Nanobody design against a LAGLIDADG homing endonuclease domain protein

The target is a LAGLIDADG homing endonuclease domain-containing protein from Candidatus Omnitrophota, and the sequence used may be just one domain of it.

Target sequence: MFDDGQGDLFLSKEKQLLKWCRQKGVFSKAEVISFGTKNYYLRADRTVRDFVRQGIARKIGKDECMRRNLKGKMAWYEFVKIL

The site spans helices bearing Lys29, Ile33, Thr37, Asp45, Arg46 and Arg49, strands bearing Lys59 and Tyr77, and loops that include Tyr40, Leu42, Arg43, Lys73, Met74 and Ala75. The binder is a nanobody, numbered sequentially along its chain.

Starting nanobody: QVQLQESGGGLVQAGGSLRLSCAASRSFSSFYFMNWYRQPPGMQRELVATISSNGFIFYADSVKGRFTISRDRARNTVYLQMNSLKPEDTGVYYCNARVIGLWDDDEEDYWGQGTQVTVSS

Here is the predicted structure of the unmutated complex.
């Protein structure tokens, strides 16, 4: 399967973020913000909150973050499934 | 609570310059975006420029190359240097701070009262 990269240029910002979330699997709010600034999507953090509300991702609890050694001050998320 | 106070607006001839300031009543301890919006007469408010706490900068296409956003951390102040002003830059300019929650999904959203910029032809 060849990925020529042109598909990413034509996706909406939300679909690009969704693809990134799926590829990362587990990701922090800090990483979401960094994705947003690198891709001129300044509200990417709000979109991930919407993904959680929709069941696309889940917010990882603090105890689980400690057990999984997920570090940092910001929240962590896990991609759940494709809708 | 945080107050944002804009200043520096006024009347200027086309081609001229103005520098807007936005002073915050305190610093922010978490990640933030400081934004300049403008509302032209009879139109919706639009994003003009952004600076984040870690130095990311964004400009709307209509102002690129003419406007520069900057920050003085010691004074809790963000500036918008507006050069080569055009009549279409006329509007009320608002400062906005969007402060990101670390664990909570709640964010803080602060707005100034606005400062009028009028560019005459």
């Amino acid at each position: 399967m060849f990925d020529d990269g042109q598909g990413d240029l034509f996706l909406s910002k939300e679909k690009q973020l969704l693809k990134w979330c799926r590829q990362k699997g587990v990701f922090s709010k800090a990483e979401v913000i960094s994705f947003g600034t690198k891709n001129y999507y300044l509200r990417a953090d709000r979109t991930v909150r919407d993904f959680v509300r929709q069941g696309i991702a889940r917010k990882i609890g603090k105890d689980e973050c400690m057990r999984r050694n997920l570090k940092g001050k910001m929240a962590w998320y896990e991609f759940v499934k494709i809708l | 609570q945080v107050q944002l106070q804009e200043s520096g607006g006024g009347l200027v001839q086309a081609g001229g310059s103005l520098r807007l300031s936005c002073a915050a009543s305190r610093s922010f301890s978490s990640f933030y975006f400081m934004n300049w919006y403008r509302q032209p007469p009879g139109m919706q408010r639009e994003l003009v420029a952004t600076i984040s706490s870690n130095g990311f900068i964004f400009y709307a296409d209509s102002v690129k190359g003419r406007f520069t956003i900057s920050r003085d951390r010691a004074r809790n102040t963000v500036y918008l240097q507006m050069n080569s002003l055009k009549p279409e830059d006329t509007g009320v300019y608002y400062c906005n701070a969007r402060v990101i929650g670390l664990w909570d999904d709640d964010e803080e959203d602060y707005w100034g009262q606005g400062t009028q910029v009028t560019v005459s032809s």

All structures and outcomes here are computed, not measured, so real binding may differ. Each variant is built on the baseline, the best design so far, and compared with it. Edits are always to the nanobody.

1. Changing phenylalanine 31 to valine, phenylalanine 33 to leucine and aspartate 105 to glutamine sharply reduces predicted binding. In the baseline, the two CDR1 rings rest on the target's Ile33 and Thr37, while Asp105 in CDR3 forms a salt bridge with its Lys59. The variant has no reliable pose. Smaller side chains and the lost charge could each contribute, and the starting design remains the baseline.

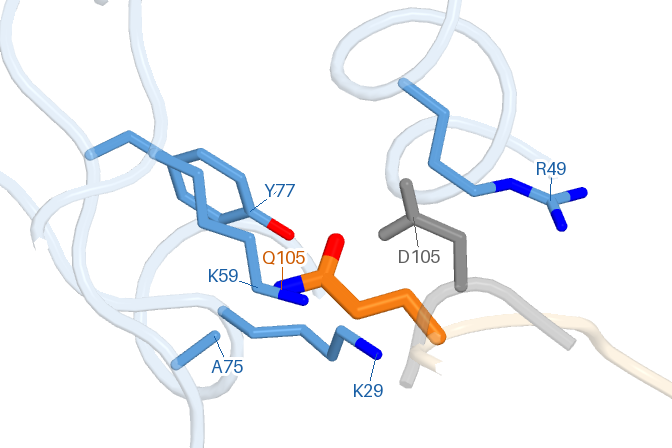
Aspartate 105 to glutamine, overlaid on the baseline pose near target Lys29, Arg49, Lys59 and Tyr77, with the old side chain gray, the new one orange and target residues blue. In every panel, a dashed line is a polar contact in that particular model; the description keeps to bonds found in a majority of the models.

2. With phenylalanine 31 to asparagine, leucine 102 to glutamate and tryptophan 103 to aspartate, computed binding goes far down. Leu102 in CDR3 normally lies against the target's Lys73 and Met74, and Trp103 against its Lys59, Lys62, Cys65, Met74 and Ala75. The model cannot place this variant with confidence, perhaps because so much nonpolar surface is removed at once. The edits are dropped.

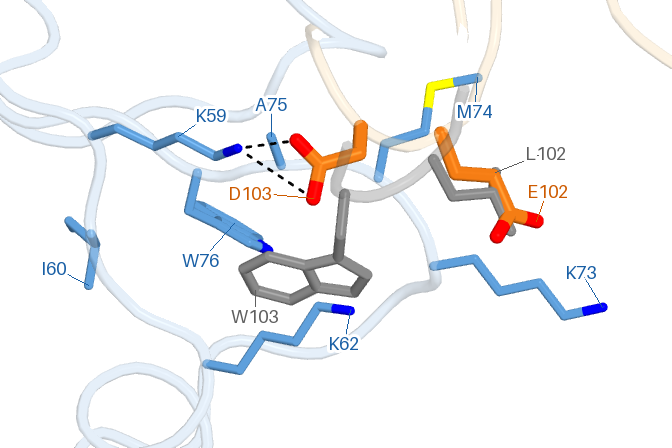
Tryptophan 103 to aspartate and leucine 102 to glutamate, with target Lys59, Lys62, Lys73, Met74 and Ala75.

3. Tryptophan 103 to glycine, on its own, is predicted to impair binding. The baseline residue hydrogen-bonds to the target's Lys59 through its backbone and spreads its ring over the surrounding side chains. Glycine keeps the backbone atoms, yet no dependable pose emerges, which suggests that the ring helps hold CDR3 in place. Trp103 stays.

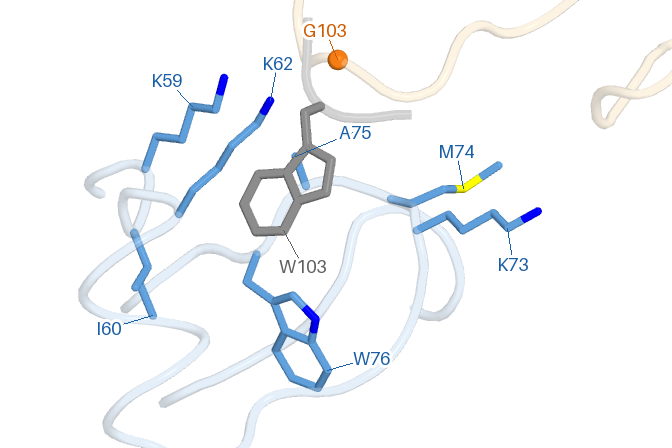
Tryptophan 103 to glycine, with target Lys59, Lys62, Met74 and Ala75.

4. Tryptophan 103 to threonine makes the nanobody much less likely to bind, by the model. Again the pose is uncertain. Threonine is less flexible than glycine, so a floppy loop is unlikely to be the whole explanation. Neither replacement can cover the target's methionine and lysine stems as a broad indole ring does. The baseline is kept.

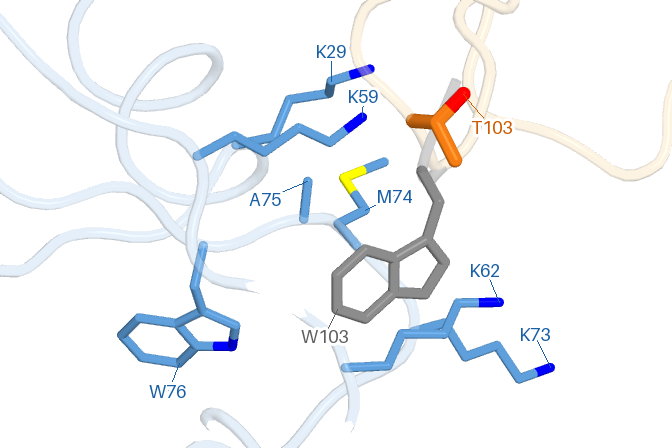
Tryptophan 103 to threonine, overlaid on the baseline pose beside target Lys59, Lys62, Met74 and Ala75.

5. Pairing phenylalanine 31 to tyrosine with leucine 102 to histidine lowers computed binding steeply. The edits add polar atoms where the baseline meets the target's Ile33 and its Lys73 and Met74. With no trustworthy pose, the contacts cannot show which edit is responsible, and neither is retained.

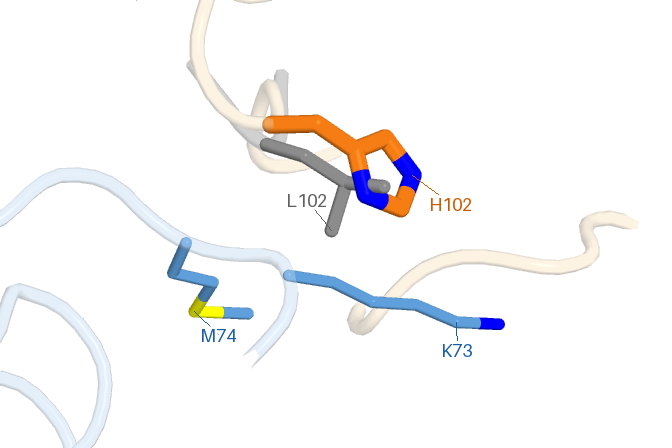
Leucine 102 to histidine, with target Lys73 and Met74.

6. Leucine 102 to tyrosine, alone, improves predicted binding. Like leucine, tyrosine lies on the target's Lys73 and Met74 and makes a backbone-to-backbone hydrogen bond with Ala75. Elsewhere, the nanobody's Phe31 picks up target Met74, while its Phe58 loses target Leu42. The larger ring may seat the loop differently, but the contacts at 102 do not themselves explain the gain. This variant becomes the baseline.

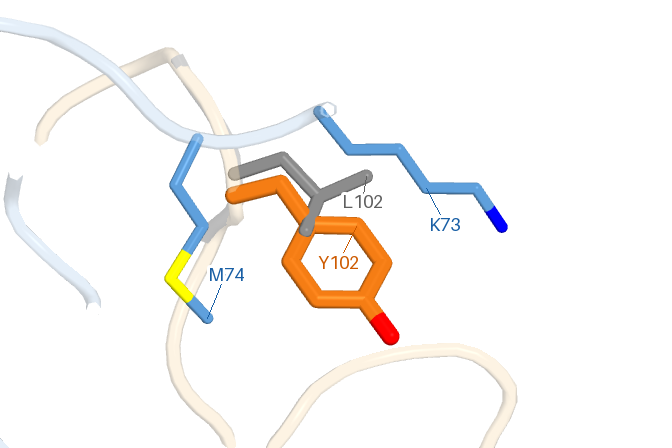
Leucine 102 to tyrosine, with target Lys73 and Met74.

7. After phenylalanine 58 to tyrosine, glycine 101 to aspartate and tyrosine 102 to aspartate, computed binding goes up. Residue 58 in CDR2 trades packing on the target's Tyr40 for a glancing touch on Leu42. Asp101 keeps the backbone hydrogen bond to target Lys29, and Asp102 keeps the tyrosine's contacts, so a ring is not required there. The nanobody's Asp105 engages target Lys59 and Tyr77, its Phe33 reaches Leu42, and its Trp103 leaves Cys65. Added negative charge plausibly suits the nearby lysines, though no edit is isolated. All three carry forward.

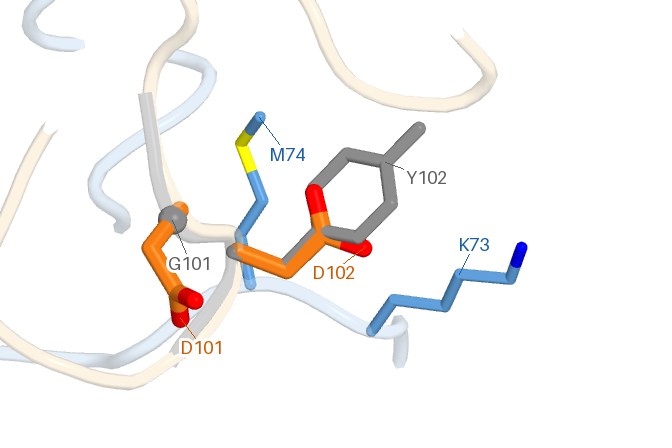
Tyrosine 102 to aspartate and glycine 101 to aspartate, with target Lys73 and Met74.

8. Aspartate 101 to threonine, aspartate 104 to asparagine and aspartate 105 to tryptophan together are predicted to impair binding severely. In the baseline, residues 101 and 104 hydrogen-bond through their backbones to the target's Lys29, and Asp105 meets its Arg49, Lys59 and Tyr77. No settled pose remains. Removing these charges opposite a basic surface is a likely cause, as is the bulk of tryptophan. The aspartates stay.

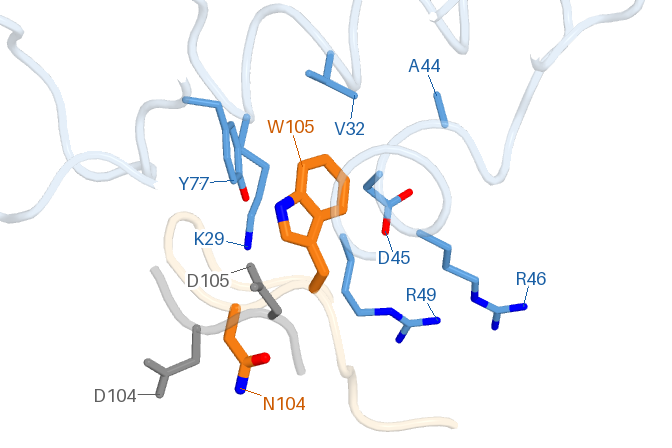
Aspartate 105 to tryptophan and aspartate 104 to asparagine, overlaid on the baseline pose near target Lys29, Arg46, Arg49 and Tyr77.

9. The variant with phenylalanine 56 to arginine, aspartate 101 to tyrosine and aspartate 102 to glutamine is far less likely to bind, by the model. Phe56 in CDR2 had covered the target's Thr37, Tyr40 and Leu42. Arginine brings a positive charge to that uncharged patch while CDR3 loses two acids. Either change might account for the lack of a reliable pose, and the baseline stands.

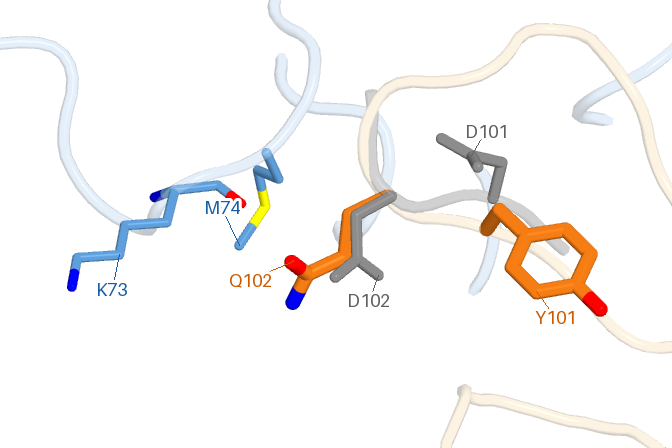
Aspartate 102 to glutamine and aspartate 101 to tyrosine, with target Lys73 and Met74.

10. The single edit phenylalanine 33 to isoleucine greatly reduces predicted binding. The baseline ring sits on the target's Thr37 and Leu42, whereas the variant cannot be placed with any certainty. Isoleucine is also hydrophobic, so the position appears to need the reach or flat shape of the ring. Phe33 is kept.

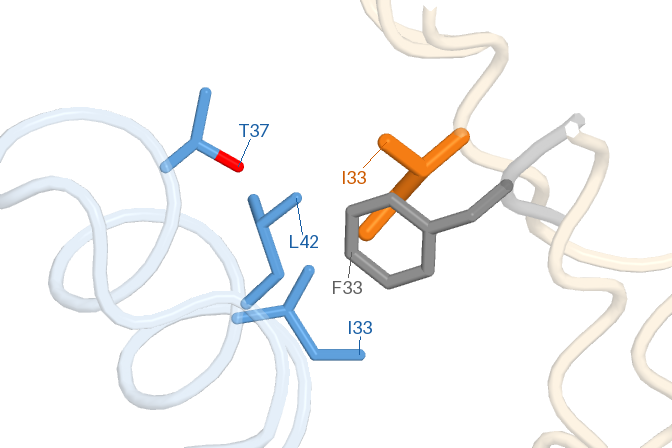
Phenylalanine 33 to isoleucine, with target Ile33, Thr37 and Leu42.

11. Combining phenylalanine 33 to leucine, isoleucine 100 to asparagine and aspartate 102 to glutamate sends computed binding far down. Besides removing the same ring, this makes CDR3 polar where Ile100 meets the target's Ile33 and Asp45, and lengthens the acid beside its Lys73. The pose is again unresolved. Losing the ring could be enough, given variant 10, so little is learned about the other edits. None is adopted.

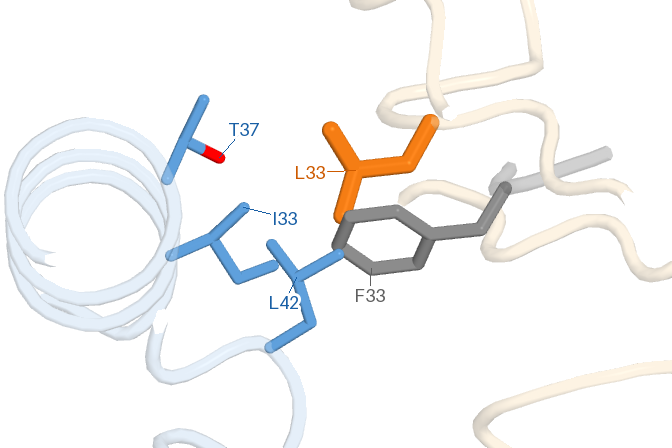
Phenylalanine 33 to leucine, with target Ile33, Thr37 and Leu42.

12. Phenylalanine 31 to asparagine with serine 52 to tyrosine is predicted to impair binding substantially. Asn31 lies against the target's Met74 instead of its Ile33. Tyr52, replacing a CDR2 serine with no steady contact, takes over Ile33. The nanobody's Glu107 gains packing on target Arg46, but its Asp105 loses the salt bridge to Lys59. Covering Ile33 from another position seems not to make up for these losses, and the baseline holds.

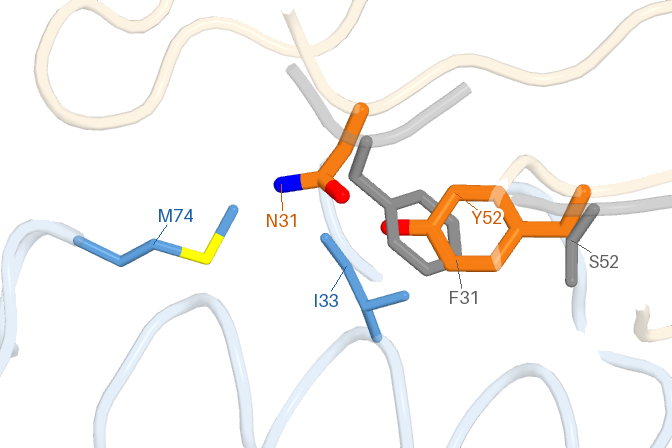
Phenylalanine 31 to asparagine and serine 52 to tyrosine, with target Ile33 and Met74.

13. With glutamate 107 to aspartate and aspartate 109 to glutamate in CDR3, the nanobody is more likely to bind, by the model. Asp107 keeps the salt bridge to the target's Arg46 and remains near the like-charged Asp45. Residue 109, previously without a steady partner, now bridges to target Arg43 and Arg46. The nanobody's Asp106 also pairs with Arg49 and its Asp105 settles against Lys59 and Tyr77, although its Phe33 loses Leu42. Net charge is the same, so better placement of the acids probably explains the gain. Both edits enter the baseline.

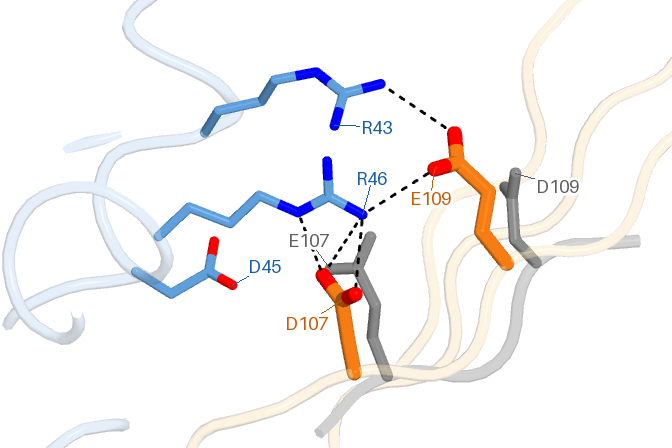
Glutamate 107 to aspartate and aspartate 109 to glutamate, with target Arg43, Asp45 and Arg46.

14. Predicted binding is reduced by serine 29 to aspartate together with tyrosine 58 to phenylalanine. Ser29 in CDR1 only brushes the target's Lys73, and aspartate finds no steady partner there. Residue 58 moves from target Leu42 back to Tyr40. This hints that tyrosine is the better fit, but the two effects are not separated. The baseline is retained.

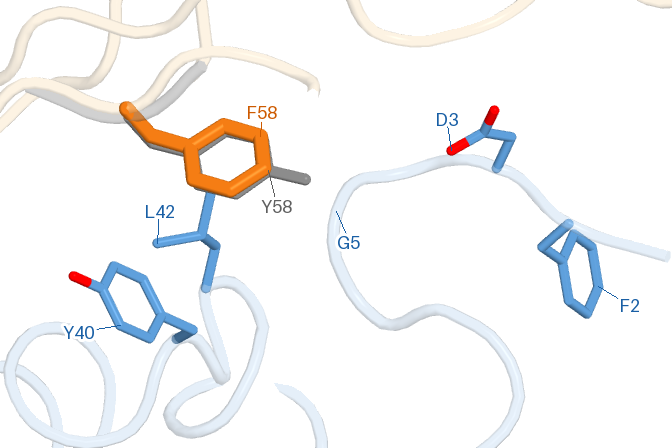
Tyrosine 58 to phenylalanine, with target Tyr40 and Leu42.

15. Computed binding goes down with arginine 98 to tyrosine, aspartate 107 to glutamate and glutamate 109 to aspartate. Arg98 in CDR3 had a salt bridge to the target's Asp45 and a hydrogen bond to its Leu42 backbone. Tyrosine avoids the repulsion from target Arg43 and Arg46 and hydrogen-bonds to Asp45, but gives up both original links. The acids keep their salt bridges, and Glu107 adds one to Arg49. The nanobody's Phe56 and Tyr58 lose Leu42, while its Phe33 regains it. Losing the arginine may be the cost, but the edits also reverse variant 13. All are discarded.

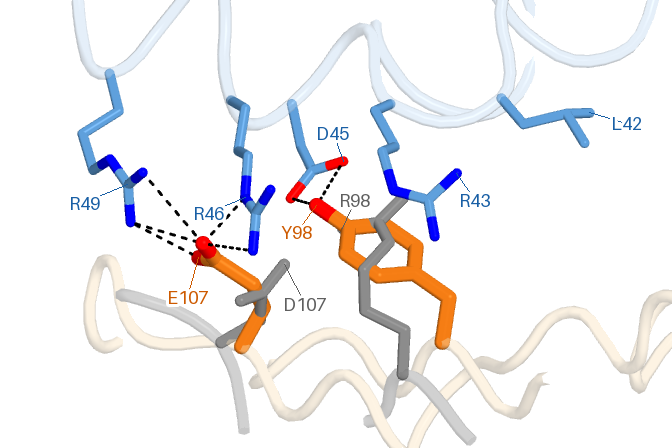
Arginine 98 to tyrosine and aspartate 107 to glutamate, with target Leu42, Arg43, Asp45, Arg46 and Arg49.

16. Phenylalanine 31 to asparagine, aspartate 101 to glycine and glutamate 109 to aspartate cut predicted binding heavily. They remove the ring on the target's Ile33, remove a charge near its Lys29 and shorten the acid reaching Arg43 and Arg46. No convincing pose is found. Gly101 and Asp109 both occur in earlier baselines with defined poses, which casts suspicion on Asn31 without isolating it. The baseline is unchanged.

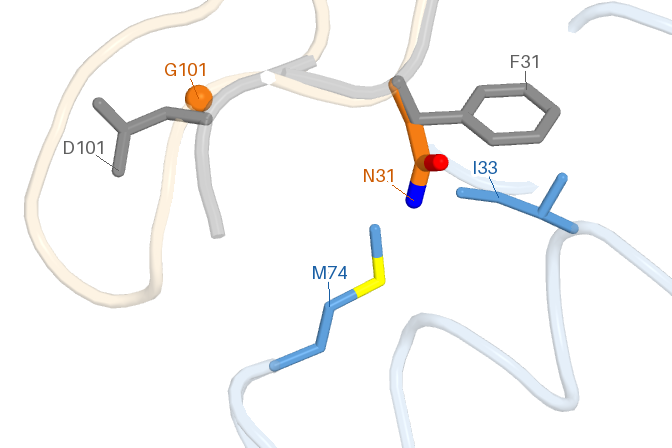
Phenylalanine 31 to asparagine and aspartate 101 to glycine, overlaid on the baseline pose with target Ile33 and Met74.

17. Phenylalanine 31 to tyrosine plus aspartate 107 to lysine leaves the nanobody much less likely to bind, by the model. Lysine might have suited the target's Asp45, but it replaces a salt bridge to Arg46 with a like charge. Tyr31 adds a hydroxyl near target Ile33 and also appears in variant 5. Either edit could explain why no firm pose is found, and neither is kept.

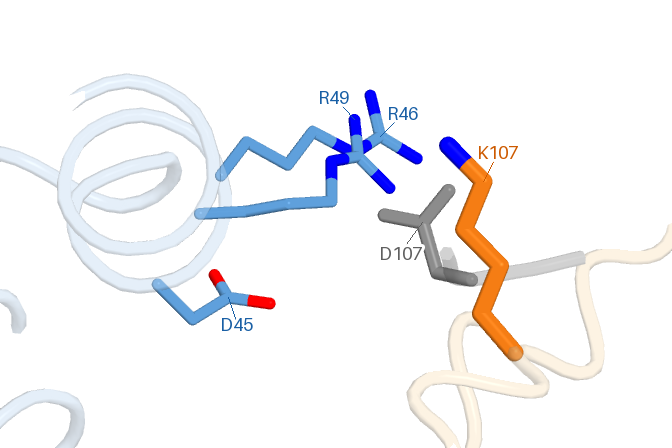
Aspartate 107 to lysine, with target Asp45, Arg46 and Arg49.

The best design overall is variant 13. It differs from the start by Tyr58, Asp101, Asp102, Asp107 and Glu109. Its predicted binding is greatly improved over the starting design, and its interface is modelled with confidence.

Final nanobody: QVQLQESGGGLVQAGGSLRLSCAASRSFSSFYFMNWYRQPPGMQRELVATISSNGFIYYADSVKGRFTISRDRARNTVYLQMNSLKPEDTGVYYCNARVIDDWDDDDEEYWGQGTQVTVSS

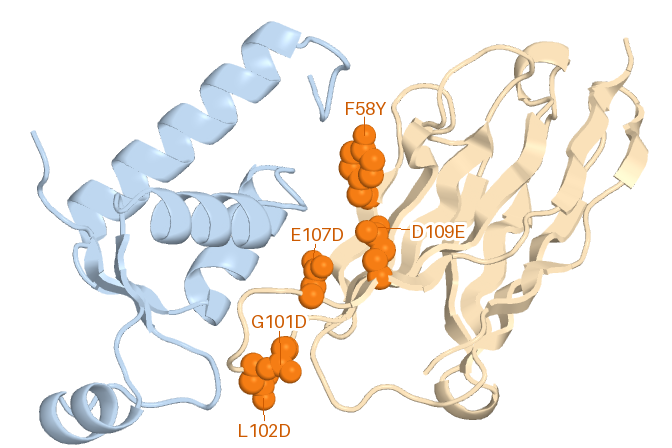
The whole final complex, with the target pale blue, the nanobody pale orange and side chains that differ from the start as orange spheres.

The predictions favor a binder that combines aromatic anchors with an acidic CDR3. The clearest needs are the nanobody's Trp103, against target Lys59, Lys62 and Ala75, and its Phe33, against Thr37, since single replacements at either position lower computed binding. Phe31 and Ile100 cover the target's Ile33, and Phe56 and Tyr58 cover the patch around its Leu42. These are best kept nonpolar or aromatic, although the evidence comes from combined edits. Every variant that replaces Phe31 fares much worse.

For the target's basic surface, the model favors aspartates from 104 to 107 and glutamate at 109, facing Lys29, Arg43, Arg46, Arg49, Arg53 and Lys59, with the nanobody's Arg98 pairing with target Asp45. Positions 101 and 102 hydrogen-bond through their backbones and accept aspartate, and 102 also accepts tyrosine. The changes to avoid are shrinking the aromatic anchors, making the nonpolar contacts polar, and neutralizing or reversing the CDR3 acids.